Reshaping a minibinder against an Apibacter NTF2 family protein

Our starting design was a helical minibinder of 88 residues, sitting with its second and third helices against the target, a nuclear transport factor 2 family protein from Apibacter.

The target sequence, possibly one domain of the protein: MQLNIKNKNIQLEEAIKQSIRQLIHSMVQNDLNTIDKLLDKDFTLTHITGYVQSKSEWLDNMRSEKMKYYSSKETELYLKINYNKAIVLIRNYIDANIGGSRKNWRLQQKFELDNRDTSWIITKSVASLF

The starting binder: EEEELDEEARELARRFQELISALRNAKSPEEVREIFREAERFYYRYRREAEKRGRPPESKIFYEFFEELEALAAEVAERLQERKREEQ

The binder's Arg33, Phe36, Phe66, Glu70 and Ala73 gathered around the target's Thr49 to Tyr51, where a loop runs into a strand. The end of the third helix reached the target's Trp105, Arg106, Leu129 and Phe130. Every structure and binding outcome here was computed, and none was measured. Each design was built on the best so far, the reference, and compared with it.

1. We began with valine in place of Glu40, which grazed the target's Tyr51 and Val52, and glutamate in place of Arg85, which lay against the target's Arg106 and hydrogen-bonded to its Phe130 backbone. The pair was predicted to compromise affinity. No reliable pose emerged, so relieving the clash of positive charges was evidently not enough in this combination.

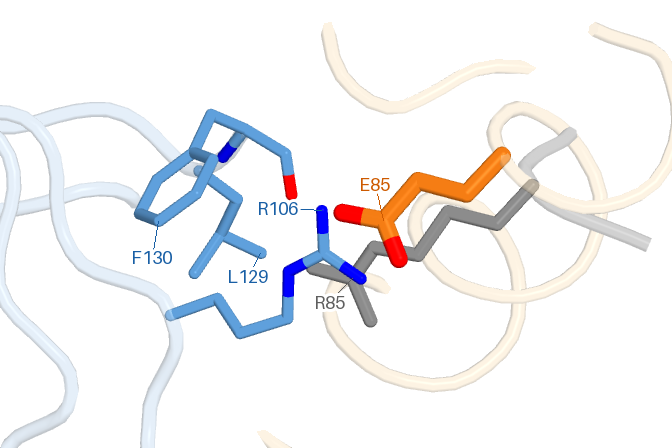
Glutamate in place of Arg85, overlaid on the earlier pose near target Arg106, Leu129 and Phe130, with the old side chain gray, the new one orange and target residues blue. Each close-up shows one of several predicted models, with close polar atoms joined by dashes; only those that persist from model to model count as bonds in the text.

2. Next came tryptophan in place of Glu75, which only brushed the target's Lys103. Once this substitution was made, the modelled interaction was undermined. The binder could not be placed with confidence. Perhaps the ring was too bulky, or the acid had been useful near the lysine.

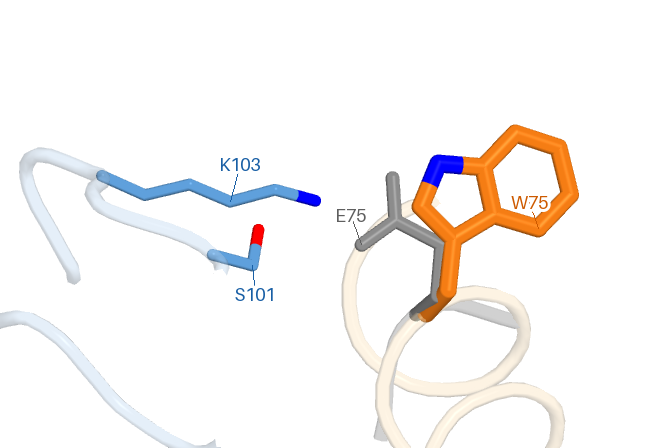
Tryptophan in place of Glu75, overlaid on the earlier pose near target Ser101 and Lys103.

3. Glutamine went in place of Glu70, which hydrogen-bonded to the target's Thr49 and rested on its Tyr51, and tyrosine in place of Gln81, which met the target's Leu129 and Phe130. The model expected binding to fall, and left the pose uncertain. An amide may be a poorer partner for the threonine than a carboxylate, though the tyrosine could equally have been responsible.

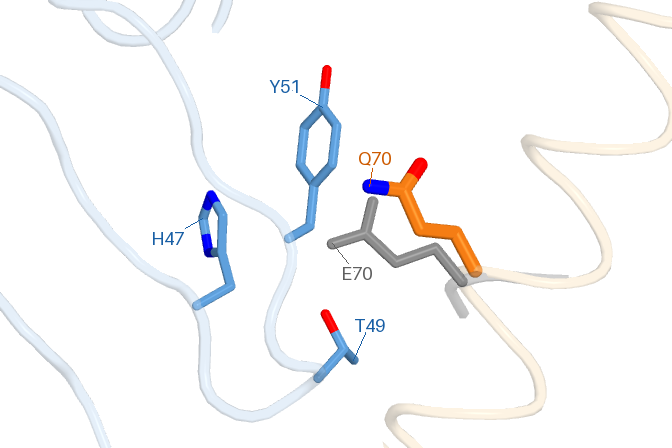
Glutamine in place of Glu70, overlaid on the earlier pose near target His47, Thr49 and Tyr51.

4. Here we had aspartate in place of Glu70, Thr49's partner, and glycine in place of Glu78, which leaned on the target's Trp105. Predicted binding was down against the reference, without a dependable pose. Aspartate keeps the charge but shortens the reach, while glycine removes a side chain and can loosen a helix. Either might have mattered.

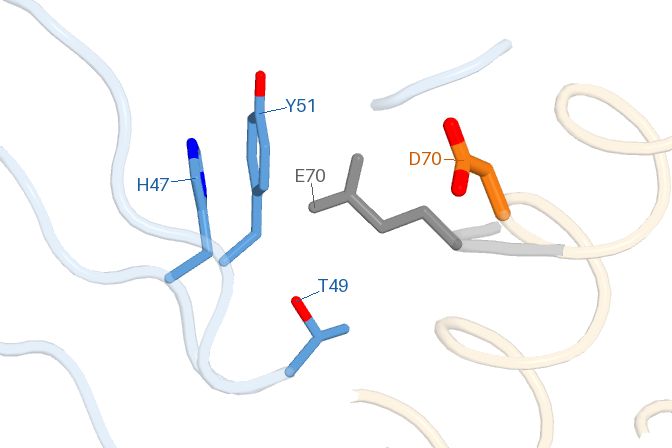
Aspartate in place of Glu70, overlaid on the earlier pose near target His47, Thr49 and Tyr51.

5. This design put asparagine in place of Glu70 and tryptophan in place of Arg85, changing the residues facing the target's Thr49 and Arg106. The substitutions were predicted to weaken affinity, and the docking was unresolved. Asparagine gave up both glutamate's length and its charge, a plausible cost that could not be separated from the tryptophan's effect.

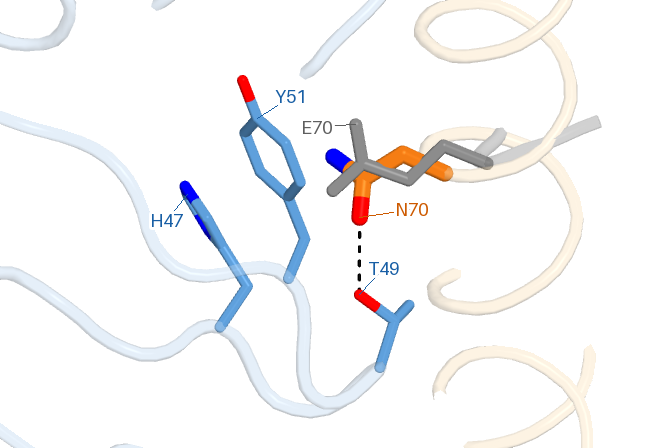
Asparagine in place of Glu70, with target His47, Thr49 and Tyr51.

6. Then came asparagine in place of Tyr63, which made only glancing contact with the target's Lys66. With this change, the computed interaction was strengthened, and the design became the reference. Asn63 had no lasting partner on the target, but the binder's Glu70 gained a hydrogen bond to the target's His47, while its Gln81 left Phe130. Removing the large ring may have let the helix settle differently.

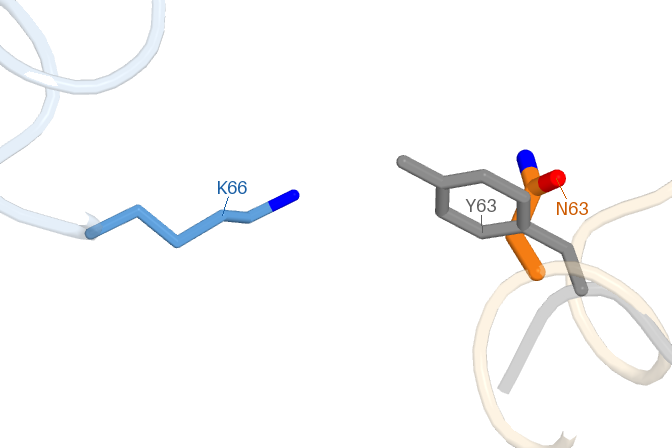
Asparagine in place of Tyr63, with target Lys66.

7. Arginine went in place of both Glu67, which formed a salt bridge with the target's Lys66, and Glu70, which hydrogen-bonded to its His47 and Thr49. With them came methionine in place of Ala71, just touching the target's Gly99. The model expected binding to fall sharply, and found no convincing pose. The charge reversals probably disrupted those polar contacts, and methionine may have crowded the target's loop.

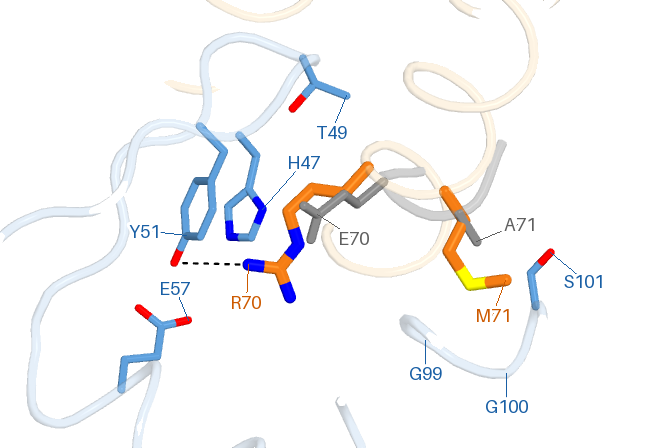
Arginine in place of Glu70 and methionine in place of Ala71, with target His47, Thr49, Tyr51 and Gly99.

8. We next had arginine in place of Ala74, lightly touching the target's Ile48, Thr49 and Trp105, and tryptophan in place of Glu78, resting on its Lys103 and Trp105. Predicted binding was far below the reference, with no trustworthy placement. Two large side chains a helical turn apart may simply not have fitted.

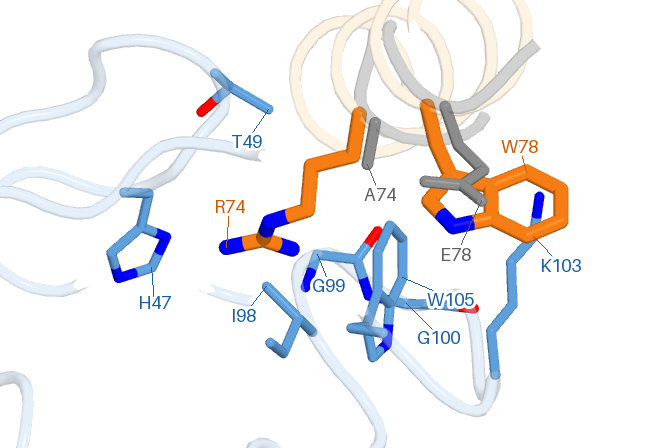
Arginine in place of Ala74 and tryptophan in place of Glu78, overlaid on the earlier pose near target Thr49, Lys103 and Trp105.

9. Asparagine went in place of Glu75, at the fringe of the target's Lys103, and glutamate in place of Gln81, against its Leu129. This pair was predicted to compromise affinity, and the pose was again uncertain. As in design 2, an acid near the lysine was gone, a possible common cause that this pairing could not establish.

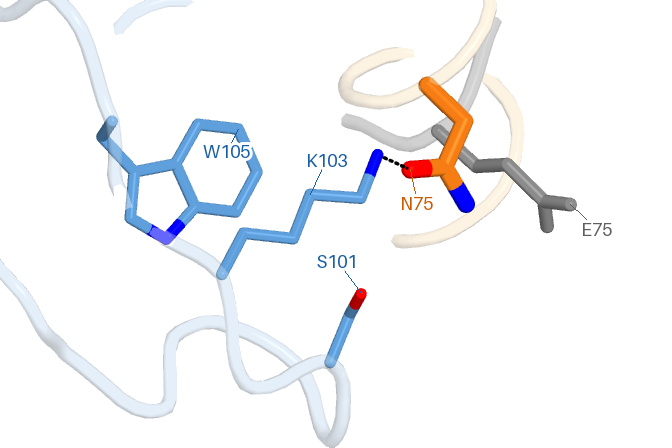
Asparagine in place of Glu75, with target Ser101, Lys103 and Trp105.

10. The next design had glutamine in place of Glu40, by now lying against the target's Tyr51, and valine in place of Ala77, which skimmed its Leu129. Once these were made, the modelled interaction was strengthened, giving a new reference. Gln40 kept the tyrosine contact and hydrogen-bonded to the target's Val52 backbone, while Val77 settled against Leu129. The binder's Glu78 gained a salt bridge to Lys103 and Gln81 regained Phe130, though Glu70 lost its bond to His47. The amide, which can donate hydrogen bonds, and the larger nonpolar side chain could both have helped.

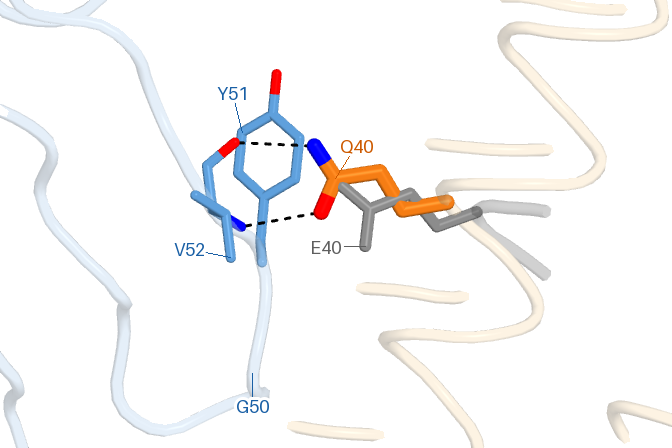
Glutamine in place of Glu40, with target Gly50, Tyr51 and Val52.

11. Glutamate went in place of Phe66, which lay against the target's Tyr51, and arginine in place of Ala13 and Glu68, neither in regular contact with the target. The model expected binding to fall. None of the new residues engaged the target. The binder also lost hydrogen bonds from Tyr44 to Tyr51 and from Glu70 to Thr49, along with Phe36's contact with Thr49. Losing the aromatic ring beside Tyr51 seemed the likeliest cause.

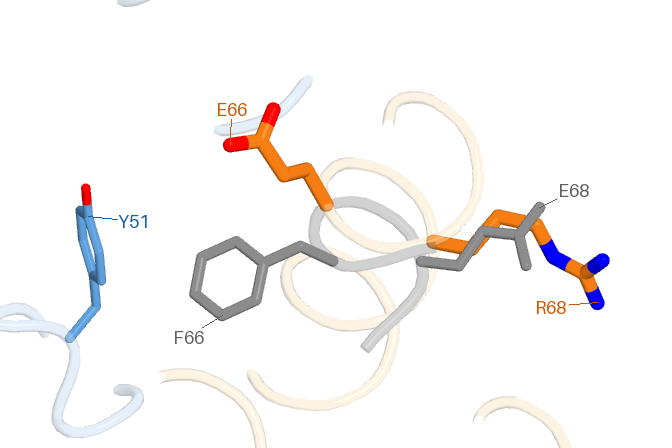
Glutamate in place of Phe66 and arginine in place of Glu68, with target Tyr51.

12. Here methionine went in place of Glu67, the salt-bridge partner of the target's Lys66; glycine in place of Ala71, beside its Gly99; and glutamate in place of Gln81, on its Leu129 and Phe130. Predicted binding was up, and all three were carried into the reference. The methionine nestled against the target's Asn61, Lys66 and Met67, Gly71's backbone hydrogen-bonded to the target's Ser101, and Glu81 kept only Leu129. Nearby, the binder's Tyr44 traded its bond to Tyr51 for contact with Glu57, and Asn63 and Glu64 met Lys66, while Val77 left Leu129 and Phe36 left Thr49. Broader packing and a closer backbone approach plausibly outweighed the lost salt bridge, though no substitution was isolated.

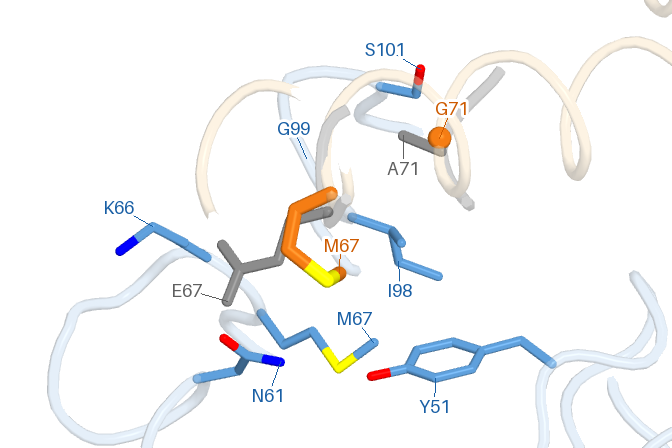
Methionine in place of Glu67 and glycine in place of Ala71, with the old binder overlaid on the new pose near target Asn61, Lys66, Met67 and Ser101.

13. Tryptophan then went in place of Glu68, which grazed the target's Gly99, and glycine in place of Ala74, now seated against its Ile48 and Trp105. The substitutions were predicted to compromise affinity severely. Trp68 still only grazed Gly99, Gly74 made faint contacts, and Gly71's bond to Ser101 disappeared. Alanine's methyl group had probably filled a small space, and another glycine may have destabilized the helix.

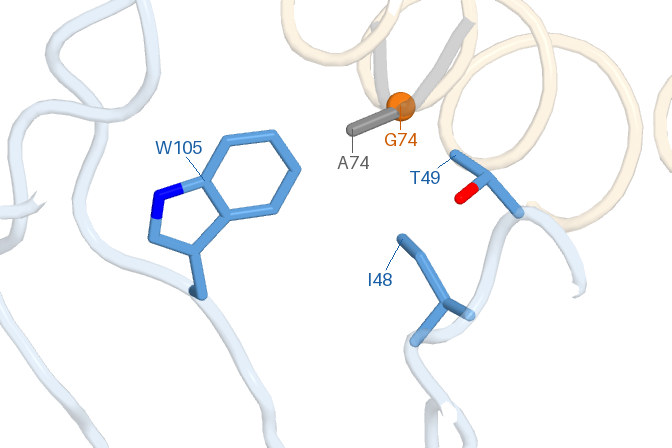
Glycine in place of Ala74, with target Ile48, Thr49 and Trp105.

14. Glutamate in place of Val77 changed a residue that now rested on the target's Ile48. Once it was made, the computed interaction was greatly undermined, and no credible pose remained. This single substitution suggested that the site, which had accepted alanine and valine, disfavored a longer, charged side chain against the isoleucine.

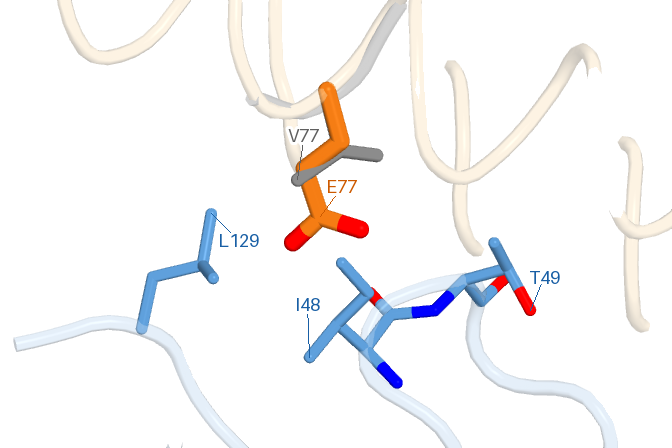
Glutamate in place of Val77, overlaid on the earlier pose near target Ile48, Thr49 and Leu129.

15. Alanine went in place of Phe66, against the target's Tyr51, and histidine in place of Ala74, against its Ile48 and Trp105. The model expected binding to fall steeply. His74 touched the target's His47, Ile48, Thr49, Ile98 and Trp105, and the binder's Phe36 regained Thr49. But Ala66 lost the target, Tyr44 left Glu57, and Asn63 and Glu64 left Lys66. Histidine may have wedged the surfaces apart, while the missing phenyl ring probably cost packing.

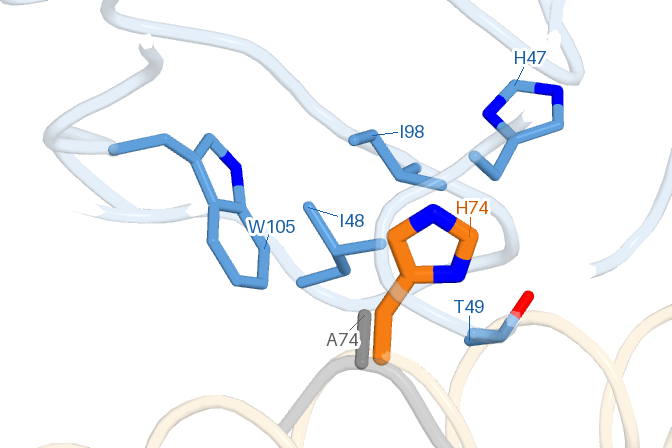
Histidine in place of Ala74, with target His47, Ile48, Thr49, Ile98 and Trp105.

16. Threonine went in place of Asp6, off the interface in the first helix, and serine in place of Glu64, which lay against the target's Lys66. Predicted binding was up, and this design became the reference. Thr6 stayed off the target and Ser64 only brushed the lysine, so the contacts did not explain the gain.

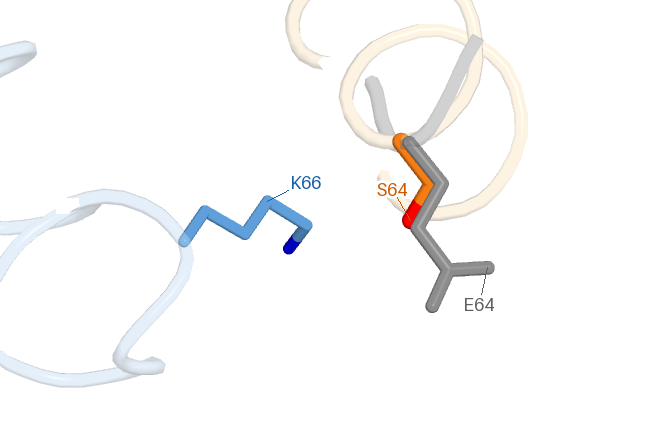
Serine in place of Glu64, with target Lys66.

17. Tyrosine went in place of Arg33, which hydrogen-bonded to the target's Ile48 backbone and lay along its Thr49, and asparagine in place of Ala73, also against Thr49. The pair was predicted to reduce affinity greatly, and the binder had no assured pose. Tyrosine may have missed the backbone bond, and asparagine may have crowded the threonine.

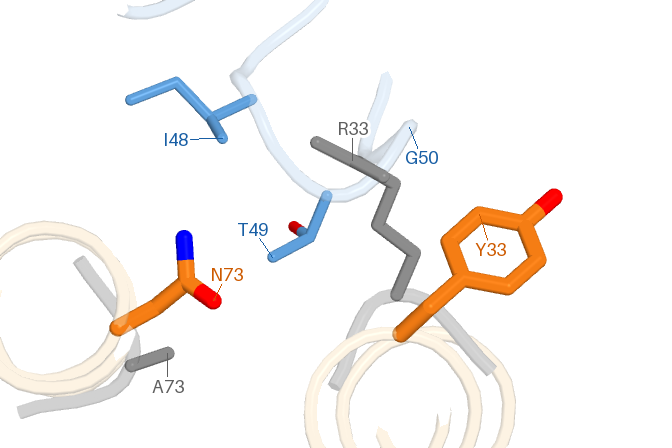
Tyrosine in place of Arg33 and asparagine in place of Ala73, with target Ile48, Thr49 and Gly50.

The best overall was design 16, with a confidently modelled interface and predicted binding far better than at the start. It carried Thr6, Gln40, Asn63, Ser64, Met67, Gly71, Val77 and Glu81.

Its sequence: EEEELTEEARELARRFQELISALRNAKSPEEVREIFREAQRFYYRYRREAEKRGRPPESKIFNSFFMELEGLAAEVVERLEERKREEQ

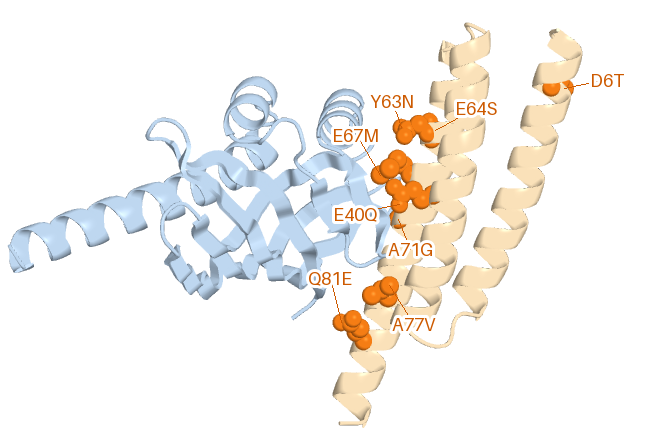
The final complex, with the target pale blue, the binder pale orange and side chains that differ from the start as orange spheres.

So what did this target want? The predictions favored a close fit around its Ile48, Thr49 and Tyr51. On the binder, that meant aromatic Phe36 and Phe66 against the tyrosine, Glu70 hydrogen-bonding to the threonine, Arg33 and Gln40 bonding to target backbone, and small nonpolar side chains at 73, 74 and 77.

Around that center, the favored binder had a flexible, nonpolar methionine at 67 and glycine at 71, its backbone bonded to the target's Ser101. Glu75 and Glu78 met the target's Ser101 and Lys103, and Tyr44 and Arg47 engaged its Glu57. Asparagine was preferred to tyrosine at 63.

The clearest things to avoid, each tested alone, were glutamate at binder position 77 and tryptophan at 75. The predictions also disfavored every design that replaced Phe66, Glu70 or Ala74, although those substitutions always came with others, so their individual importance remained an inference.